Researcher: The target is a nuclear transport factor 2 family protein from Acidimicrobiia: MREDAAMAGDTGGEHAASRNETSAESVVRAYWERVWLERDLDALEDLIADPLVRHTAEGTLSLTRREFRLRLADAFEMVRATEVSIDAITADGPTVWIRLTLRGVSLATAAPMSLAWLAQYRIEAGRIAELWALHQPGTDWSTR

The starting nanobody, numbered sequentially along its chain, is: EVQLVESGGGLVQAGGSLRLSCVASGIAYTFQFAAWYRQPPGNERDWVATIYGDKLEYADSVKGRFTVSRDNAKNTLYLQMNSLEPEDTATYYCWDFFLGIWGQGTLVTVSS

Backbone model:
Amino acid sequence: MREDAAMAGDTGGEHAASRNETSAESVVRAYWERVWLERDLDALEDLIADPLVRHTAEGTLSLTRREFRLRLADAFEMVRATEVSIDAITADGPTVWIRLTLRGVSLATAAPMSLAWLAQYRIEAGRIAELWALHQPGTDWSTR
Amino acid sequence: EVQLVESGGGLVQAGGSLRLSCVASGIAYTFQFAAWYRQPPGNERDWVATIYGDKLEYADSVKGRFTVSRDNAKNTLYLQMNSLEPEDTATYYCWDFFLGIWGQGTLVTVSS
């Protein structure tokens, strides 16, 4: 109604961006924080569609949420993420583009690890339904 | 369906060598972040070695004796095991971080 339109459009782009920012972009930010930094695999129920379709250089996989959870549990036995640096993020409707660096440590040796991650996500019904990613182990794109 | 398949295990005398292979079946594949584990009879699975980008990491018990390598043209990850000891007796598994899967394992027995 006119009250909502006046409040939304009255104060410029920052208020509109704040009100609209909570959809697709916030799902992707929450995935990296809750799942990777907090190691909260129960968050997958809120954040990941069933199934999830994943396209990487390794090929395309369609994974149930349960399958994805089990694979992440195995990954968490190898690596503890210590920081996620979101170097760039842009959303257009249900589509999110992100460039980030994941930093962590090897649980076997305590050696530092990093992973550069460039991805497109498709959000559906408030969850990540599909992703296209390129990743580079040992690279940290956050510097400079 | 993608599978990791280990091979190259067998019976070898102490001091001997074996080369294990791990092949990703069903796709053309480059191992960018992968590991070898082993499970000695009656014991828990132990980490052996990791390949991670250009970096190689080894458990202290195998440093200087084991070497990880890959051949991308063959979709294969290798574990070269030299100067084998009876304590190296185990089922050896490969694991890939991005595929998120384990192989079925290959048995290595080192006799004294």

Modeller: All structures and outcomes here come from computational prediction, not from an assay.

Researcher: The binder's Phe97, in CDR3, rests against the target's Trp36 and Ala75. Is predicted binding better or worse after F97I?

Modeller: Neither, it should be similar, so Phe97 stays. Isoleucine keeps Ala75 but loses Trp36. A new hydrogen bond from binder Glu57 to target Ser106 may offset that loss.

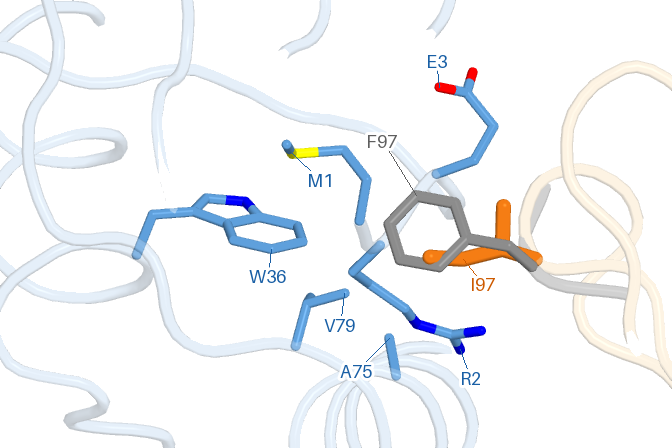
F97I, with the old side chain gray, the new one orange, and target residues including Trp36, Ala75 and Val79 blue. Only one of the repeated predictions is pictured each time, with dashes for its possible hydrogen bonds; some don't hold up in repeat predictions, and the text doesn't count them.

Researcher: Tyr52, in CDR2, touches target Met113, Pro137 and Gly138, and hydrogen-bonds to the backbone of Ser114 and Gly138. Is Y52N expected to make the binder stick better?

Modeller: No, predicted binding worsens. Asparagine only grazes that patch, and binder Phe33 loses target Met78. The small polar side chain probably cannot replace the ring's broad surface.

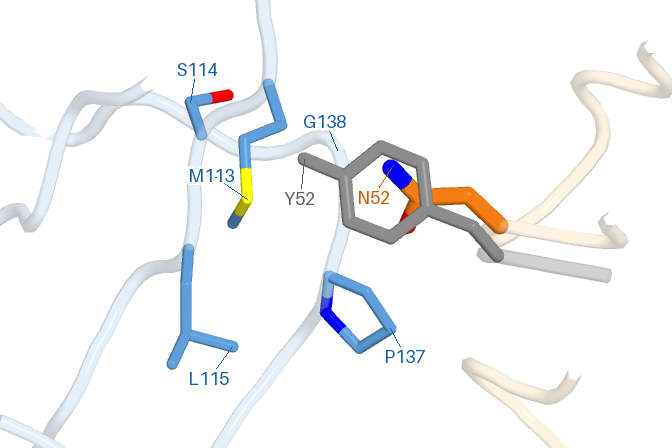
Y52N beside target Met113, Ser114, Pro137 and Gly138.

Researcher: Phe98, in CDR3, sits among target Glu58, Leu115, His135 and Pro137, its backbone hydrogen-bonded to Arg54. F98Y: keep or toss?

Modeller: Toss; modelled binding worsens. Tyrosine keeps Arg54, hydrogen-bonds to His135 and reaches target Trp117, but leaves Glu58, Leu115 and Pro137. Accommodating the hydroxyl may cost more than its bond returns.

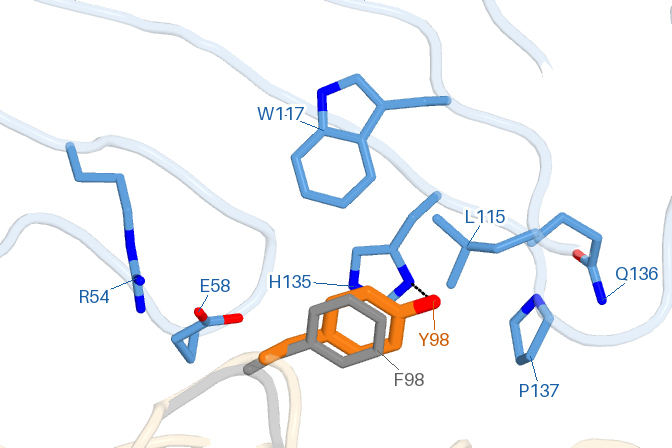
F98Y among target Arg54, Glu58, Leu115, Trp117, His135 and Pro137.

Researcher: Next to the binder's Tyr52, Gly53 just brushes target Pro137. Is Y52R/G53L predicted to bind worse than the best design so far?

Modeller: Yes, far worse. The binder cannot be placed reliably, so no contacts explain the result. Losing the ring or the flexible glycine could each matter.

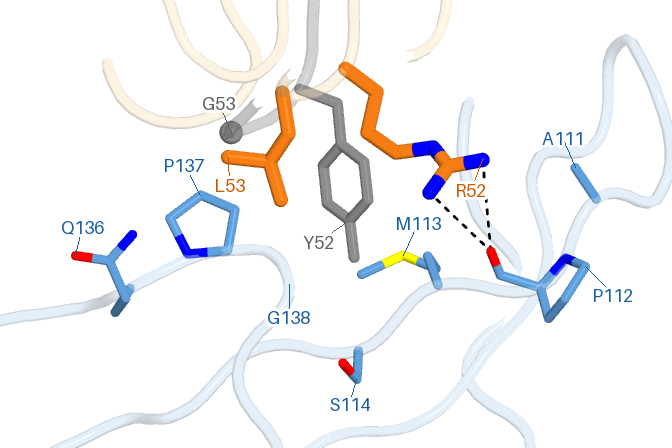
Y52R/G53L near target Met113, Ser114, Pro137 and Gly138.

Researcher: Ala35, in CDR1, hardly reaches target Met78, while Trp95, in CDR3, lies on the target's helical Asp74, Ala75 and Met78. Better or worse after A35M/W95Y?

Modeller: Better, by prediction, and both mutations carry forward. Met35 meets Met78, and Tyr95 keeps Asp74 and Met78. Binder Phe97 gains target Val79 and binder Trp102 gains Met78, though some other contacts lapse. The smaller ring may make room for methionine's greasy chain, but neither mutation can be credited alone.

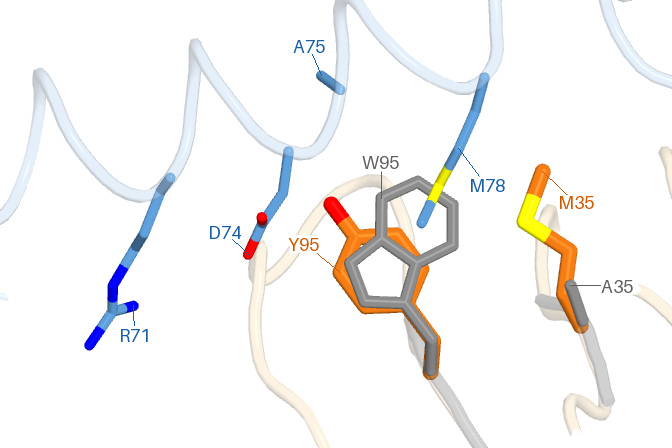
A35M/W95Y beside target Arg71, Asp74, Ala75 and Met78.

Researcher: Gln32, in CDR1, leans on target Pro137. Does Q32K improve predicted binding?

Modeller: No, it makes it far worse. There is no trustworthy pose to read contacts from, so it is only a guess that lysine's charge or length fits poorly here.

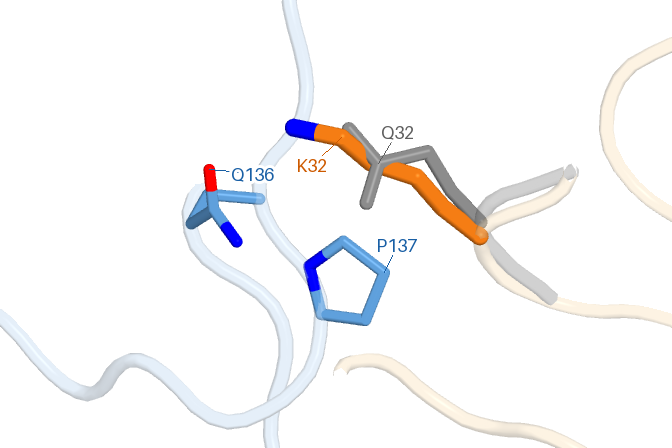
Q32K laid onto the earlier design's pose, near target Gln136 and Pro137.

Researcher: Back to the binder's Phe98, nestled by target Leu115, His135 and Pro137. Keep or toss F98N?

Modeller: Toss; computed binding falls sharply. The backbone bond to target Arg54 survives, but asparagine packs only against His135. It probably leaves a largely nonpolar site underfilled.

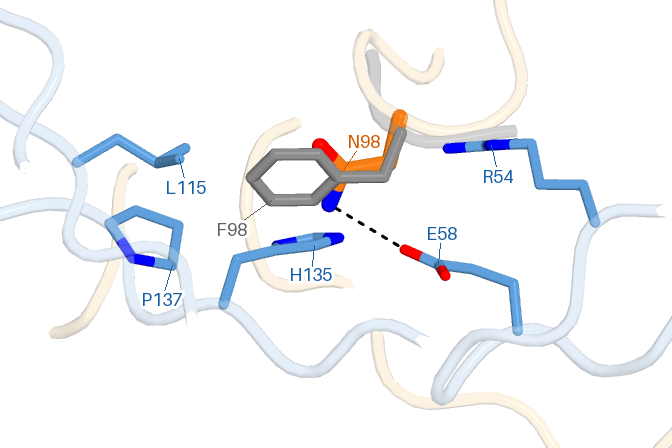
F98N among target Arg54, Glu58, Leu115, His135 and Pro137.

Researcher: Y52I replaces the binder's ring over target Met113, Pro137 and Gly138. Is this design expected to bind worse than the best so far?

Modeller: Yes, it is worse. Isoleucine holds Met113 and Pro137 but loses Gly138 and both hydrogen bonds to the target backbone. Hydrophobicity alone seems insufficient; a flat ring may matter.

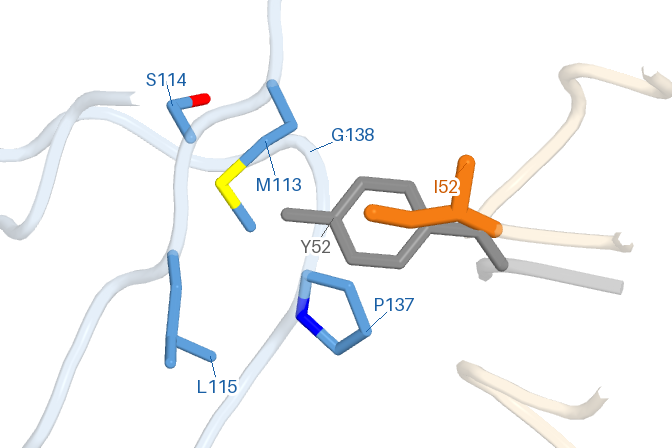
Y52I beside target Met113, Ser114, Pro137 and Gly138.

Researcher: Binder Gly53 skims target Pro137, which binder Phe98 also contacts. Is modelled binding better or worse after G53P/F98W?

Modeller: Much worse, apparently. Proline meets Pro137, and tryptophan keeps the old contacts while adding target Trp117 and a hydrogen bond to His135. However, binder Tyr52 loses target Met113, Pro137 and its Ser114 bond. Either the rigid proline or the larger ring could be displacing it.

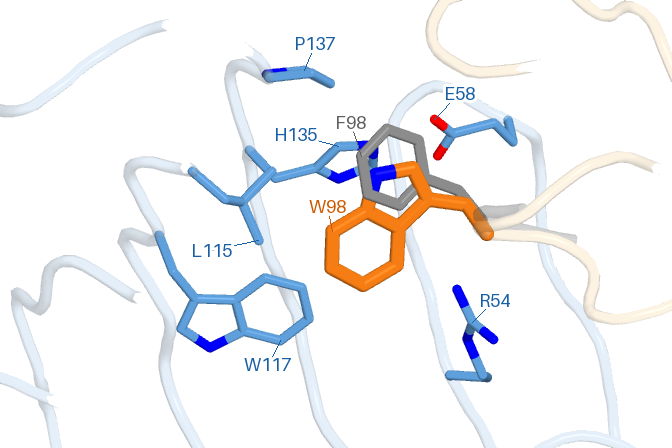
F98W among target Arg54, Glu58, Leu115, Trp117, His135 and Pro137.

Researcher: With A35M/W95Y in place, binder Phe97 touches target Ala75 and Val79. Is F97I predicted to help it stick in this setting?

Modeller: No, predicted binding worsens. Isoleucine keeps both contacts, so they don't explain it, although binder Tyr52 trades its hydrogen bonds for one to the backbone of target Pro112. A mutation that is neutral in one design can be costly in another.

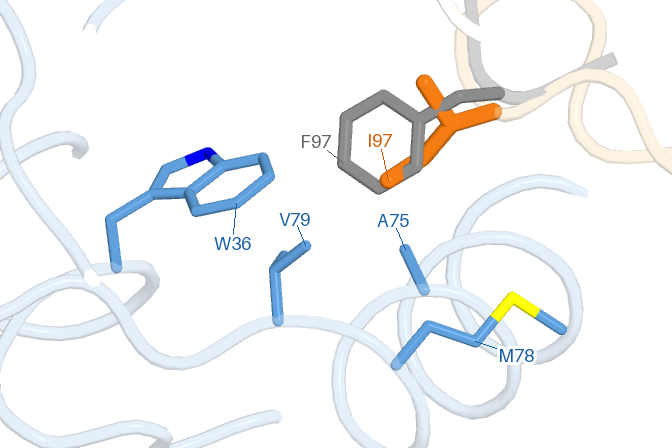
F97I near target Trp36, Ala75, Met78 and Val79.

Researcher: F97L/F98V replaces the binder's neighbouring rings, one on target Ala75 and Val79, the other by Leu115 and His135. Keep or toss?

Modeller: Toss; expected binding is far worse. Leu97 touches target Ala75 and Met78, while Val98 retains only His135 and loses the bond to target Arg54. Lost packing at 98 is a plausible cause, though both mutations may contribute.

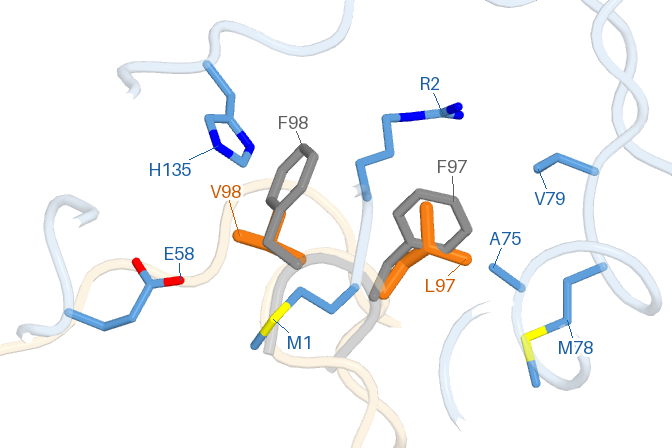
F97L/F98V with target Glu58, Ala75, Met78, Val79 and His135.

Researcher: Binder Tyr52 covers target Met113 and Pro137. Leu99, in CDR3, touches target Glu58 and hydrogen-bonds through its backbone to Arg71. Does Y52Q/L99Y fare worse than the best design so far?

Modeller: Yes, predicted binding is much worse. Gln52 hydrogen-bonds to target Thr109 and the Pro112 backbone, while Tyr99 makes little contact. The binder shifts, and its Phe98 loses target Arg54 and His135. The new contacts apparently cannot make up for the disturbed ones.

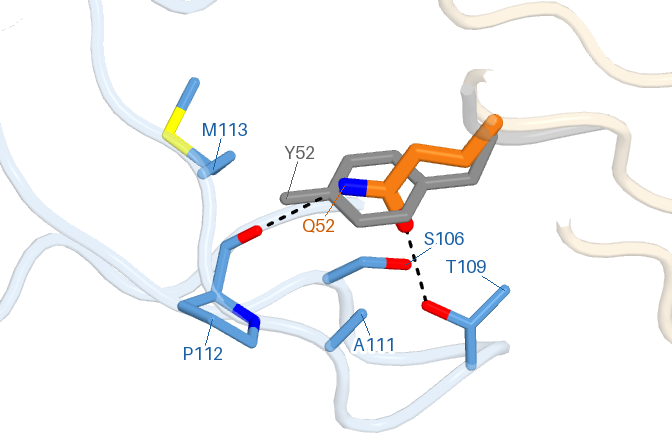
Y52Q, with the old binder laid onto the new pose, near target Ser106, Thr109, Pro112 and Met113.

Researcher: Y52F removes the hydroxyl from binder Tyr52, which bonds to the target backbone at Ser114 and Gly138. Is predicted binding better or worse?

Modeller: Better, and this becomes the best design so far. Phenylalanine still covers target Met113, Pro137 and Gly138 without either bond. The ring seems to be what counts; the bonds may not repay the cost of stripping water from the hydroxyl.

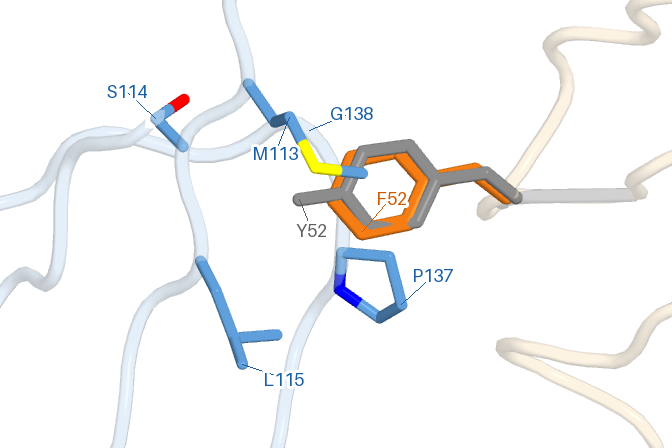
Y52F beside target Met113, Ser114, Leu115, Pro137 and Gly138.

Researcher: Binder Phe97 now contacts target Trp36, Ala75 and Val79, and Ile101, in CDR3, grazes target Arg71. Does F97L/I101Y strengthen modelled binding?

Modeller: No, it weakens it greatly. Leucine keeps only Ala75, and Tyr101 still hardly reaches Arg71. Reduced packing at 97 may be responsible, but this design doesn't separate the mutations.

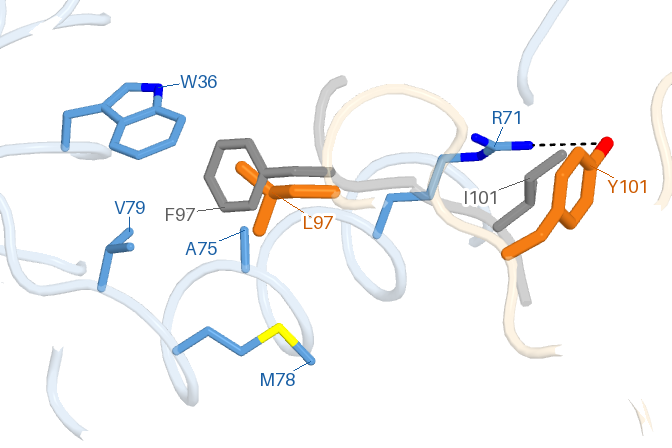
F97L/I101Y near target Trp36, Arg71, Ala75 and Val79.

Researcher: Binder Phe98 still spans target Glu58, Leu115, His135 and Pro137. F98S: keep or toss?

Modeller: Toss; predicted binding drops steeply. Serine touches and hydrogen-bonds to His135 but loses the rest, including the backbone bond to target Arg54. A polar contact seems a poor substitute for the ring.

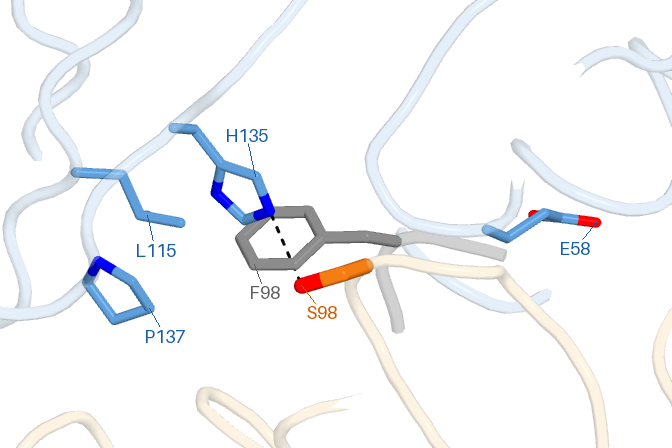
F98S among target Glu58, Leu115, His135 and Pro137.

Researcher: Binder Phe98 and Leu99 both touch target Glu58. Is F98Y/L99R expected to bind worse than the best design so far?

Modeller: Yes, it is worse. Both positions keep their contacts, and Arg99 adds a hydrogen bond to the Glu58 backbone. Binder Ile27 loses Glu58, while binder Phe97 gains target Met78. These contacts don't clearly explain the decline, though it echoes F98Y alone.

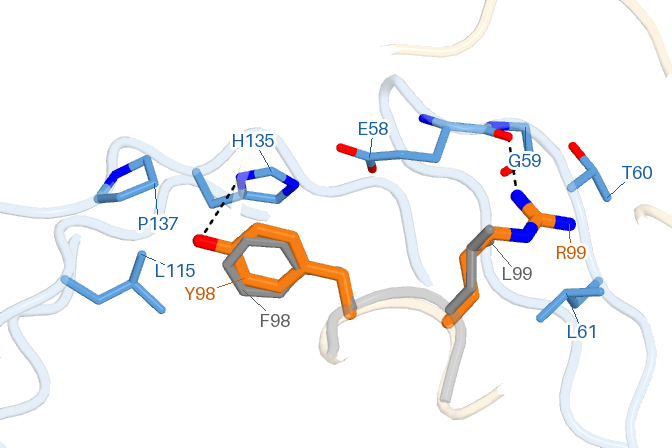
F98Y/L99R with target Glu58, Leu61, Leu115, His135 and Pro137.

Researcher: F98G removes the binder side chain lying against target Leu115, His135 and Pro137. Is computed binding better or worse?

Modeller: Far worse. Only the backbone bond to target Arg54 remains. Glycine presumably leaves the site empty and may also loosen the loop.

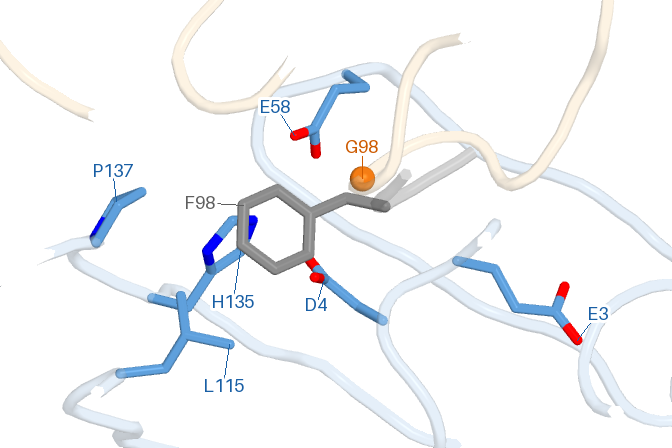
F98G near target Glu58, Leu115, His135 and Pro137.

Researcher: Binder Leu99 rests on target Glu58, with its backbone bonded to Arg71. Is L99T predicted to make the binder stick better?

Modeller: Yes, predicted binding improves, and the mutation stays. Threonine keeps both interactions and adds target Leu61. Binder Phe97 gains target Met78, while binder Tyr95 loses target Asp74. A compact, partly polar side chain may suit a spot between an acid and a leucine.

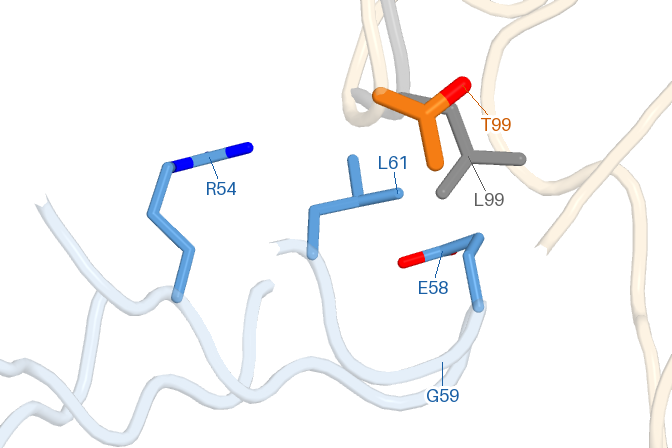
L99T beside target Arg54, Glu58, Gly59 and Leu61.

Researcher: Which design is best overall?

Modeller: The one carrying A35M/Y52F/W95Y/L99T, predicted to bind far better than the start, with a confidently modelled interface: EVQLVESGGGLVQAGGSLRLSCVASGIAYTFQFAMWYRQPPGNERDWVATIFGDKLEYADSVKGRFTVSRDNAKNTLYLQMNSLEPEDTATYYCYDFFTGIWGQGTLVTVSS

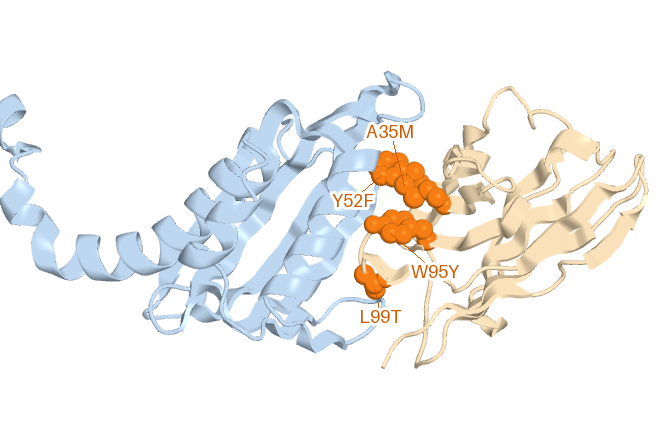
The whole final complex, with the target pale blue, the binder pale orange and the side chains of A35M/Y52F/W95Y/L99T as orange spheres.

Researcher: What does this target want from a binder?

Modeller: The predictions favor three phenylalanines on the binder. Phe52 covers target Met113, Leu115, Pro137 and Gly138. Phe97 lies against target Trp36, Ala75, Met78 and Val79. Phe98 fits among target Glu58, Leu115, His135 and Pro137, with its backbone bonded to Arg54, and every design that replaces it fares worse.

Around these, they favor the binder's Met35 and Tyr95 as a pair on target Met78, a compact threonine at 99 beside target Glu58 and Leu61, and glutamine over lysine at 32.

They argue against nonaromatic side chains at binder positions 52, 97 and 98, and against trading ring packing for extra hydrogen bonds. The binder's Gly53 looks safest left alone, although its replacements appear only alongside other mutations.